Designing a minibinder against Fc gamma receptor IB

A phenylalanine on a β-strand, offering both an aromatic ring and backbone hydrogen-bonding groups, marked this site on isoform 2 of the putative high affinity immunoglobulin gamma Fc receptor IB from Catarrhini. All structures and binding effects described here were computed, not measured.

Target: MWFLTTLLLWVPVDGQVDTTKAVITLQPPWVSVFQEETVTLHCEVLHLPGSSSTQWFLNGTATQTSTPSYRITSASVNDSGEYRCQRGLSGRSDPIQLEIHRGWLLLQVSSRVFMEGEPLALRCHAWKDKLVYNVLYYRNGKAFKFFHWNSNLTILKTNISHNGTYHCSGMGKHRYTSAGISQYTVKELFPAPVLNASVTSPLLEGNLVTLSCETKLLLQRPGL

Starting binder: SLSDEEIEEKMKNYPKALEIIKQYVSEEDARKALRAFVSQDDENGSSMYYVKLGKGGILFVIEKEGDEVELKVNLVDEDGLVEQKVYYMKALN

That residue, the target's Phe146, lay against Leu59 and Val76 of the 93-residue binder. The binder's Met48, Tyr50 and Leu81 made further contacts from its sheet, and Ser39 from its third helix.

Trial 1. Ala36→Gly + Asp42→Tyr + Lys64→His altered binder residues with little hold on the target: only Asp42, in a loop, grazed its Arg221. The variant ranked lower than the start. No reliable pose emerged, and the original contacts did not explain why.

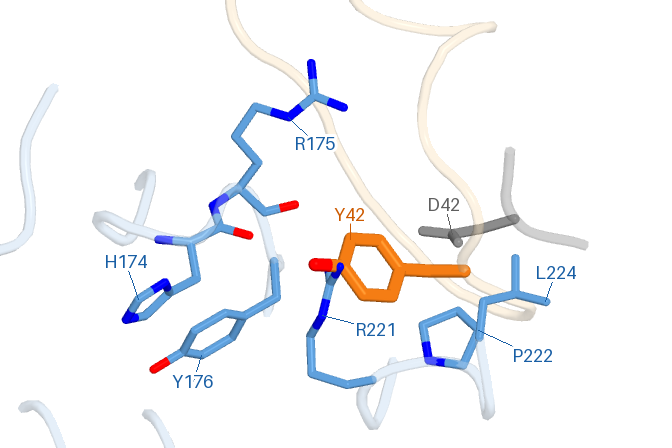
Asp42→Tyr laid onto the earlier pose near target Arg175 and Arg221, with the old side chain gray, the new one orange and target residues blue. Here and below, any dashes link polar atoms that lie close in one sampled model; the text counts only contacts that most of the models share.

Trial 2. Ser39→Lys + Met48→Tyr replaced a serine with a backbone hydrogen bond to target Arg175 and a first-strand methionine lying across Asn134, Ser169, Gly170 and Met171. The pair was predicted to weaken binding. Its placement was uncertain; a rigid ring may have fitted poorly, or lysine may have been repelled by the arginine.

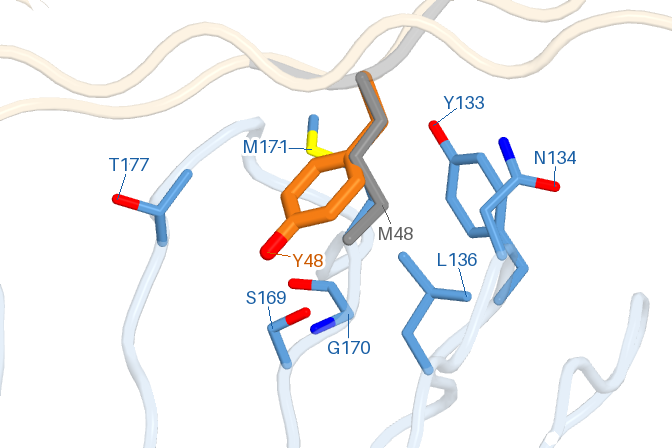
Met48→Tyr overlaid on the earlier pose, beside target Asn134, Ser169 and Met171.

Trial 3. In Ile21→Tyr + Leu81→Asn + Val86→Thr, only the fourth-strand Leu81 had been in steady contact, with target Ala143 and Phe144. This design scored far above the start and became the best design so far. The binder shifted, and Asn81 only brushed Phe144 and Lys145. Its Gly80 now paired backbone to backbone with Phe146, Asp79 gained a backbone hydrogen bond to Lys145, and Val82 settled on Ala143, while Tyr50 left His148. Better strand pairing probably drove the gain, though no single edit could be credited.

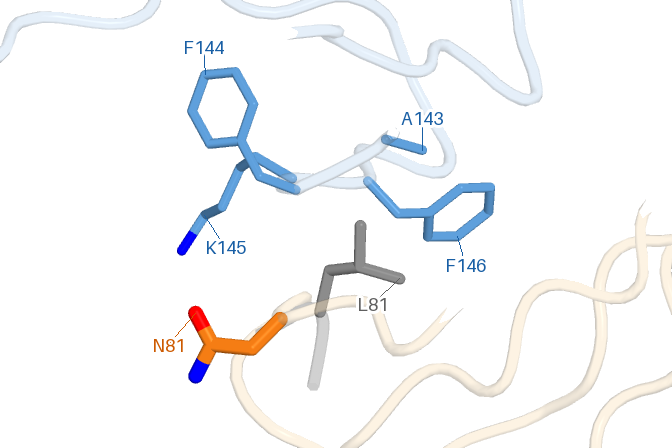
Leu81→Asn beside target Ala143 through Phe146.

Trial 4. Met48→Arg + Glu63→Gln + Asp79→Asn changed the methionine on the target's Asn134 and Met171 patch, a glutamate without steady contacts, and the loop residue bonded to Lys145. Predicted binding was essentially unchanged, and the edits were not kept. Arg48 packed on Ser169 and Met171 and hydrogen-bonded to Ser169 and the Asn134 backbone, so a long, flexible chain could apparently stand in for methionine. Asn79 kept the backbone bond.

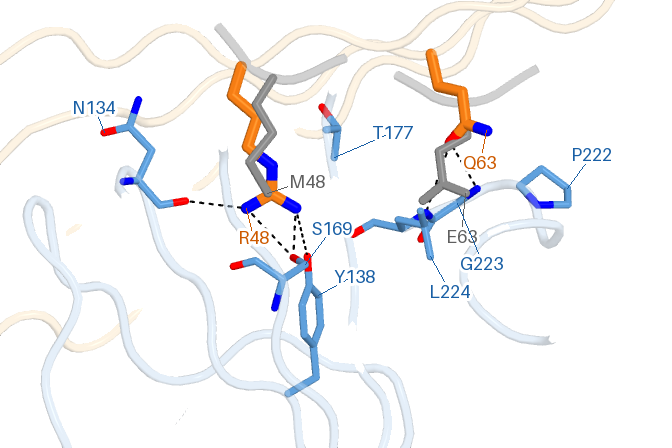
Met48→Arg and Glu63→Gln, with target Asn134, Ser169 and Leu224.

Trial 5. Gly45→Ala + Met48→Leu + Val61→Pro involved a loop glycine with no lasting contact, the same methionine, and a second-strand valine grazing target Leu136. The calculation strongly disfavored the combination. It found no dependable pose, perhaps because proline, lacking an amide hydrogen, disrupted the binder's sheet.

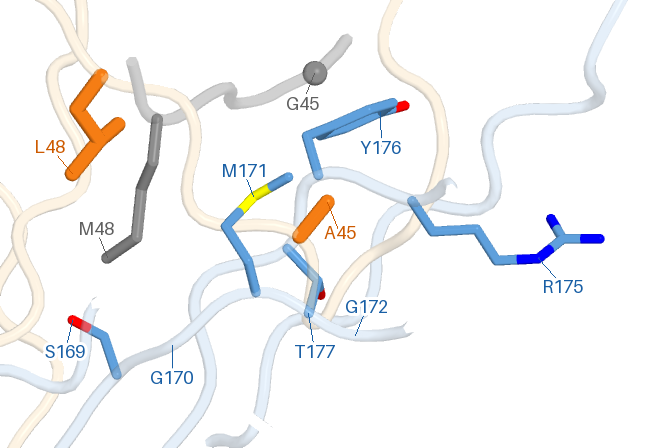
Met48→Leu and Gly45→Ala placed on the earlier pose, near target Met171 and Tyr176.

Trial 6. Leu59→Ile + Gly80→Phe + Val82→Tyr all lay at the interface. Leu59 touched target Asn134, Leu136 and Phe146; Gly80 paired with Phe146; and Val82 paired with Phe144 while packing along Ala143 to Phe146. The result was expected to be a much weaker binder. It could not be placed with confidence, and the two new rings may have crowded the paired strands.

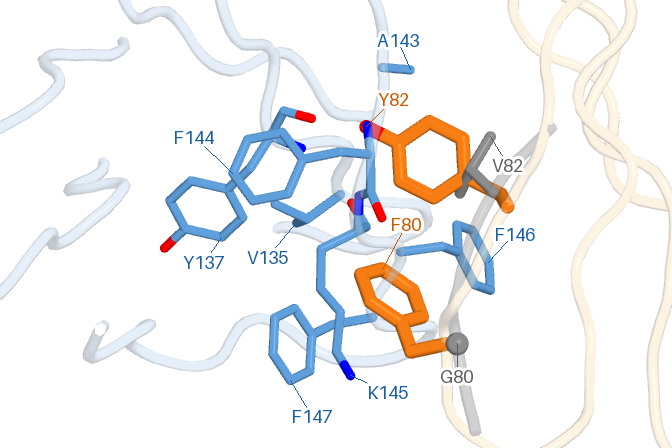
Val82→Tyr and Gly80→Phe superimposed on the earlier pose, along target Ala143 to Phe147.

Trial 7. Met48→Asn + Leu59→Phe + Val76→Trp shortened the methionine that reached target Met171 and enlarged two residues resting on Phe146. The variant ranked far below the best design so far. Both rings still met Phe146, but the pose moved and Asn48 scarcely reached Met171. Added bulk and lost methionine packing could each have contributed.

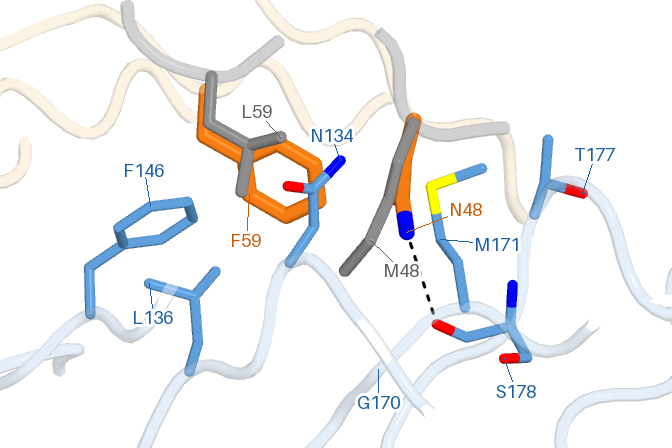
Met48→Asn and Leu59→Phe, with target Leu136, Phe146 and Met171.

Trial 8. Tyr50→Ile + Asp79→Glu + Gly80→Tyr changed a first-strand ring now resting on target Phe146 and the residues with backbone bonds to Lys145 and Phe146. Together they were predicted to weaken binding greatly. Both bonds survived in a shifted pose, with Tyr80 packing on Phe146 and new hydrogen bonds from Asn81 and Gln84. Ile50, however, had almost let go, and Leu59 lost Asn134, suggesting that extra bonds at the edge could not replace central packing.

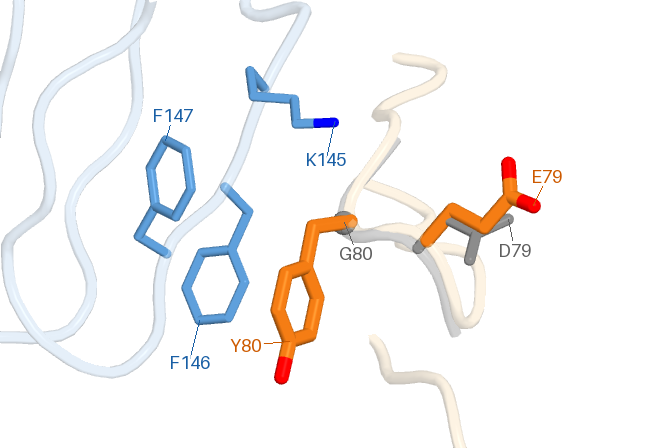
Gly80→Tyr and Asp79→Glu beside target Lys145, Phe146 and Phe147.

Trial 9. Ser46→Leu + Leu59→Met + Gln84→Leu replaced a serine skimming target Tyr176 and Ser178, the leucine on Phe146, and a glutamine loosely touching Tyr138 and Gly141 to Ala143. This scored below the best design so far. Met59 kept the leucine's partners and Leu84 packed on Lys142, but Leu46 made only glancing contact. The pose shifted and Met48 lost Asn134, which may explain the drop.

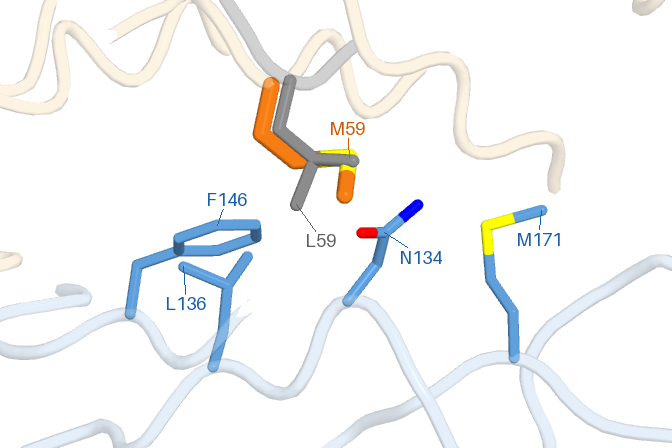
Leu59→Met among target Asn134, Leu136, Phe146 and Met171.

Trial 10. Glu63→Ala + Gly80→Pro + Gln84→His altered the noncontacting glutamate, the glycine paired with target Phe146, and the glutamine near Lys142. The design ranked much lower. No convincing pose was found; proline restricts the backbone and cannot donate a hydrogen bond, so it plausibly spoiled the strand pairing.

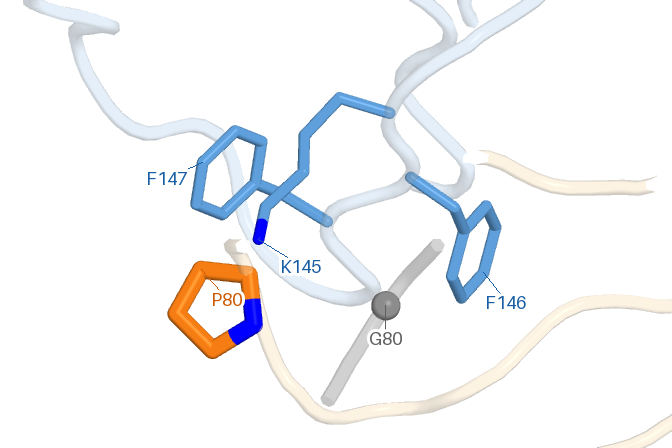
Gly80→Pro mapped onto the earlier pose beside target Lys145 and Phe146.

Trial 11. Ser46→Asn + Leu59→Ala changed the first-strand serine just touching target Tyr176 and Ser178, and the second-strand leucine spanning Asn134, Leu136 and Phe146. The pair was predicted to strengthen binding and was carried forward as the best design so far. Asn46 packed on Tyr176, and Ala59 retained only Phe146. The binder's Tyr50 gained Asn134, while Met48 exchanged Ser169 and Gly170 for Leu136 and Tyr176. The smaller residue seemed to make room for its neighbors.

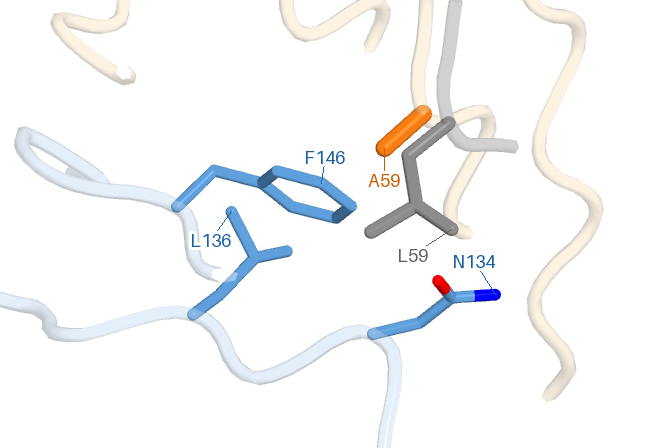
Leu59→Ala facing target Asn134, Leu136 and Phe146.

Trial 12. Val61→Leu + Val82→Tyr enlarged two valines, one now on target Tyr176 and the other along Ala143 to Phe146. The variant scored far below the best design so far. As in the other trial containing Tyr82, no reliable pose emerged, hinting that this position lacked room for a ring, although the edit was never tested alone.

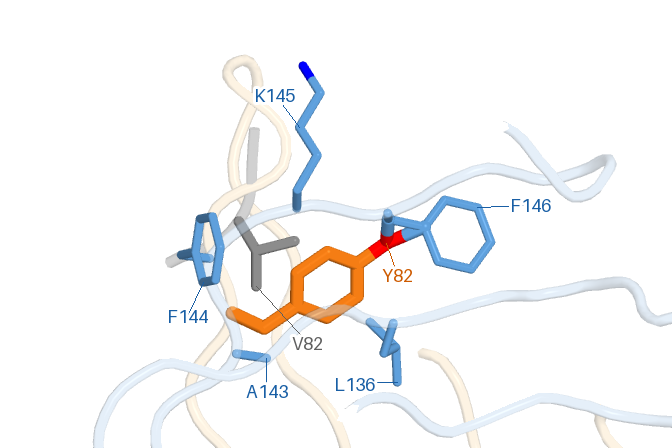
Val82→Tyr with target Leu136 and Ala143 through Phe146.

Trial 13. Asp79→Tyr + Gln84→Glu replaced the loop residue bonded to target Lys145 and the glutamine now packed on Lys142 and Ala143. The design ranked about level and was set aside. Tyr79 preserved the backbone bond, which evidently depended little on the side chain. Glu84 stayed on Lys142 and hydrogen-bonded to the Ala143 backbone without evident benefit.

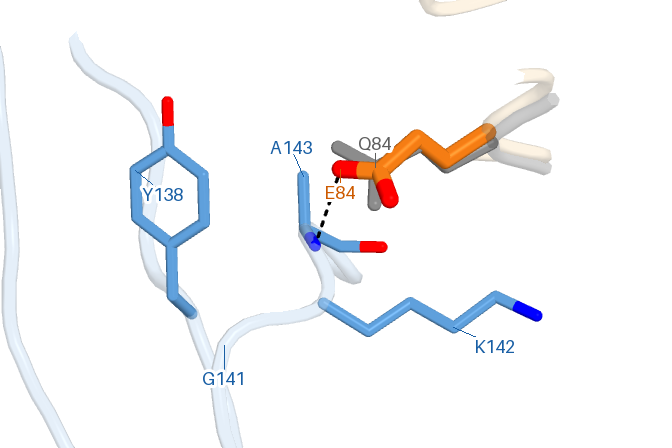
Gln84→Glu near target Tyr138, Lys142 and Ala143.

Trial 14. Met48→Phe + Val76→Phe + Asn81→Tyr put rings where methionine had touched target Asn134, Leu136, Met171 and Tyr176, valine had touched Phe146, and asparagine had hydrogen-bonded to Lys145. A much weaker binder was expected. The pose moved, Phe48 missed Tyr176, and Tyr81 packed on Lys145 without the hydrogen bond, though Phe76 still met Phe146. The rings probably prevented the earlier close fit.

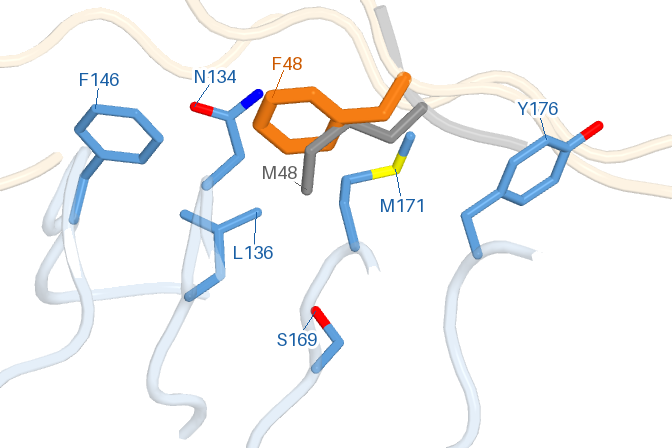
Met48→Phe amid target Asn134, Leu136, Met171 and Tyr176.

Trial 15. Val61→Trp + Lys72→Arg changed the valine on target Tyr176 and a third-strand lysine grazing Gly141. The calculation heavily disfavored them. Both new residues only brushed the region around Tyr138, and neither position 61 nor Asn46 still packed on Tyr176. Losing that ring was the likeliest cost.

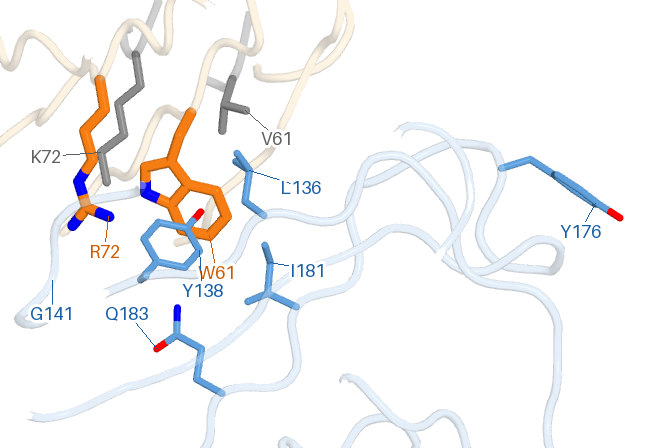
Val61→Trp and Lys72→Arg, with target Tyr138, Gly141 and Tyr176.

Trial 16. Asn46→Ser + Val76→Ile + Gln84→Glu edited residues lying on target Tyr176, on Phe146, and on Lys142 and Ala143, respectively. The variant scored about the same, so the best design so far stood. Ser46 held Tyr176, Ile76 held Phe146, and Glu84 again bonded to the Ala143 backbone. Tolerance of the restored serine suggested that Ala59 had mattered more in trial 11.

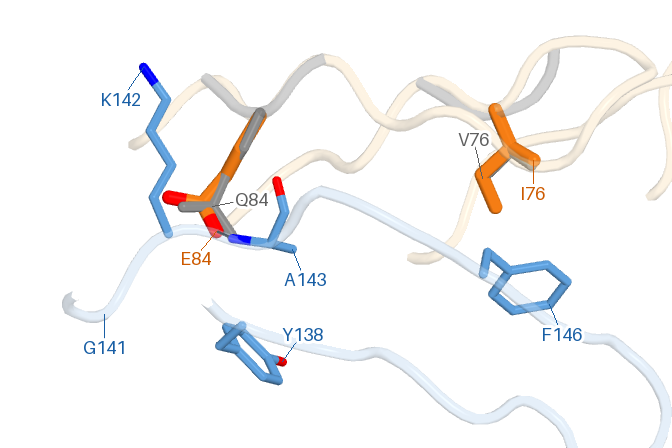
Gln84→Glu and Val76→Ile, with target Lys142, Ala143 and Phe146.

The best design overall came from trial 11 and carried Ile21→Tyr + Ser46→Asn + Leu59→Ala + Leu81→Asn + Val86→Thr. It ranked far above the start, with a confidently predicted interface.

Final binder: SLSDEEIEEKMKNYPKALEIYKQYVSEEDARKALRAFVSQDDENGNSMYYVKLGKGGIAFVIEKEGDEVELKVNLVDEDGNVEQKTYYMKALN

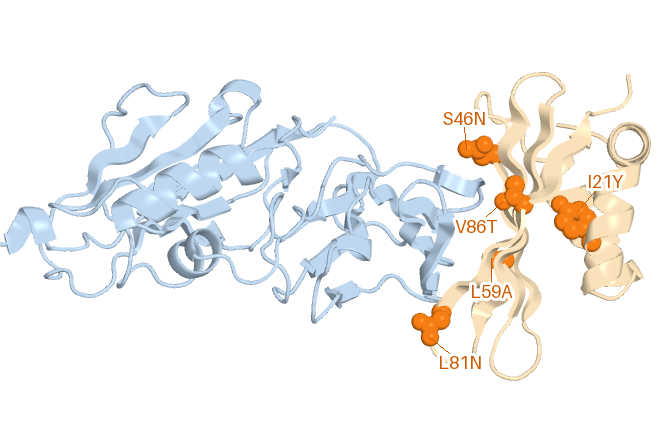
The final complex, with the target pale blue, the binder pale orange and side chains that differ from the start as orange spheres.

The predictions favored a binder that paired its edge strand with the target's Phe144 and Phe146 through Val82 and Gly80, with Asn81 and the backbone contact of residue 79 holding Lys145. Around Phe146, they favored Tyr50, a small Ala59, and valine or isoleucine at binder position 76. Position 48 suited a long, flexible side chain such as methionine, reaching target Asn134, Leu136, Met171 and Tyr176. Val61 and a small polar residue at 46 also covered Tyr176, while Asn74 rested on Leu136 and glutamine or glutamate at 84 met Lys142.

Combinations that placed proline in the binder's strands, or aromatic rings at 48, 59, 61, 76 or 80 to 82, were disfavored. Since edits always came in groups, these preferences remained inferences, but they pointed to compact side chains that let the two sheets sit close.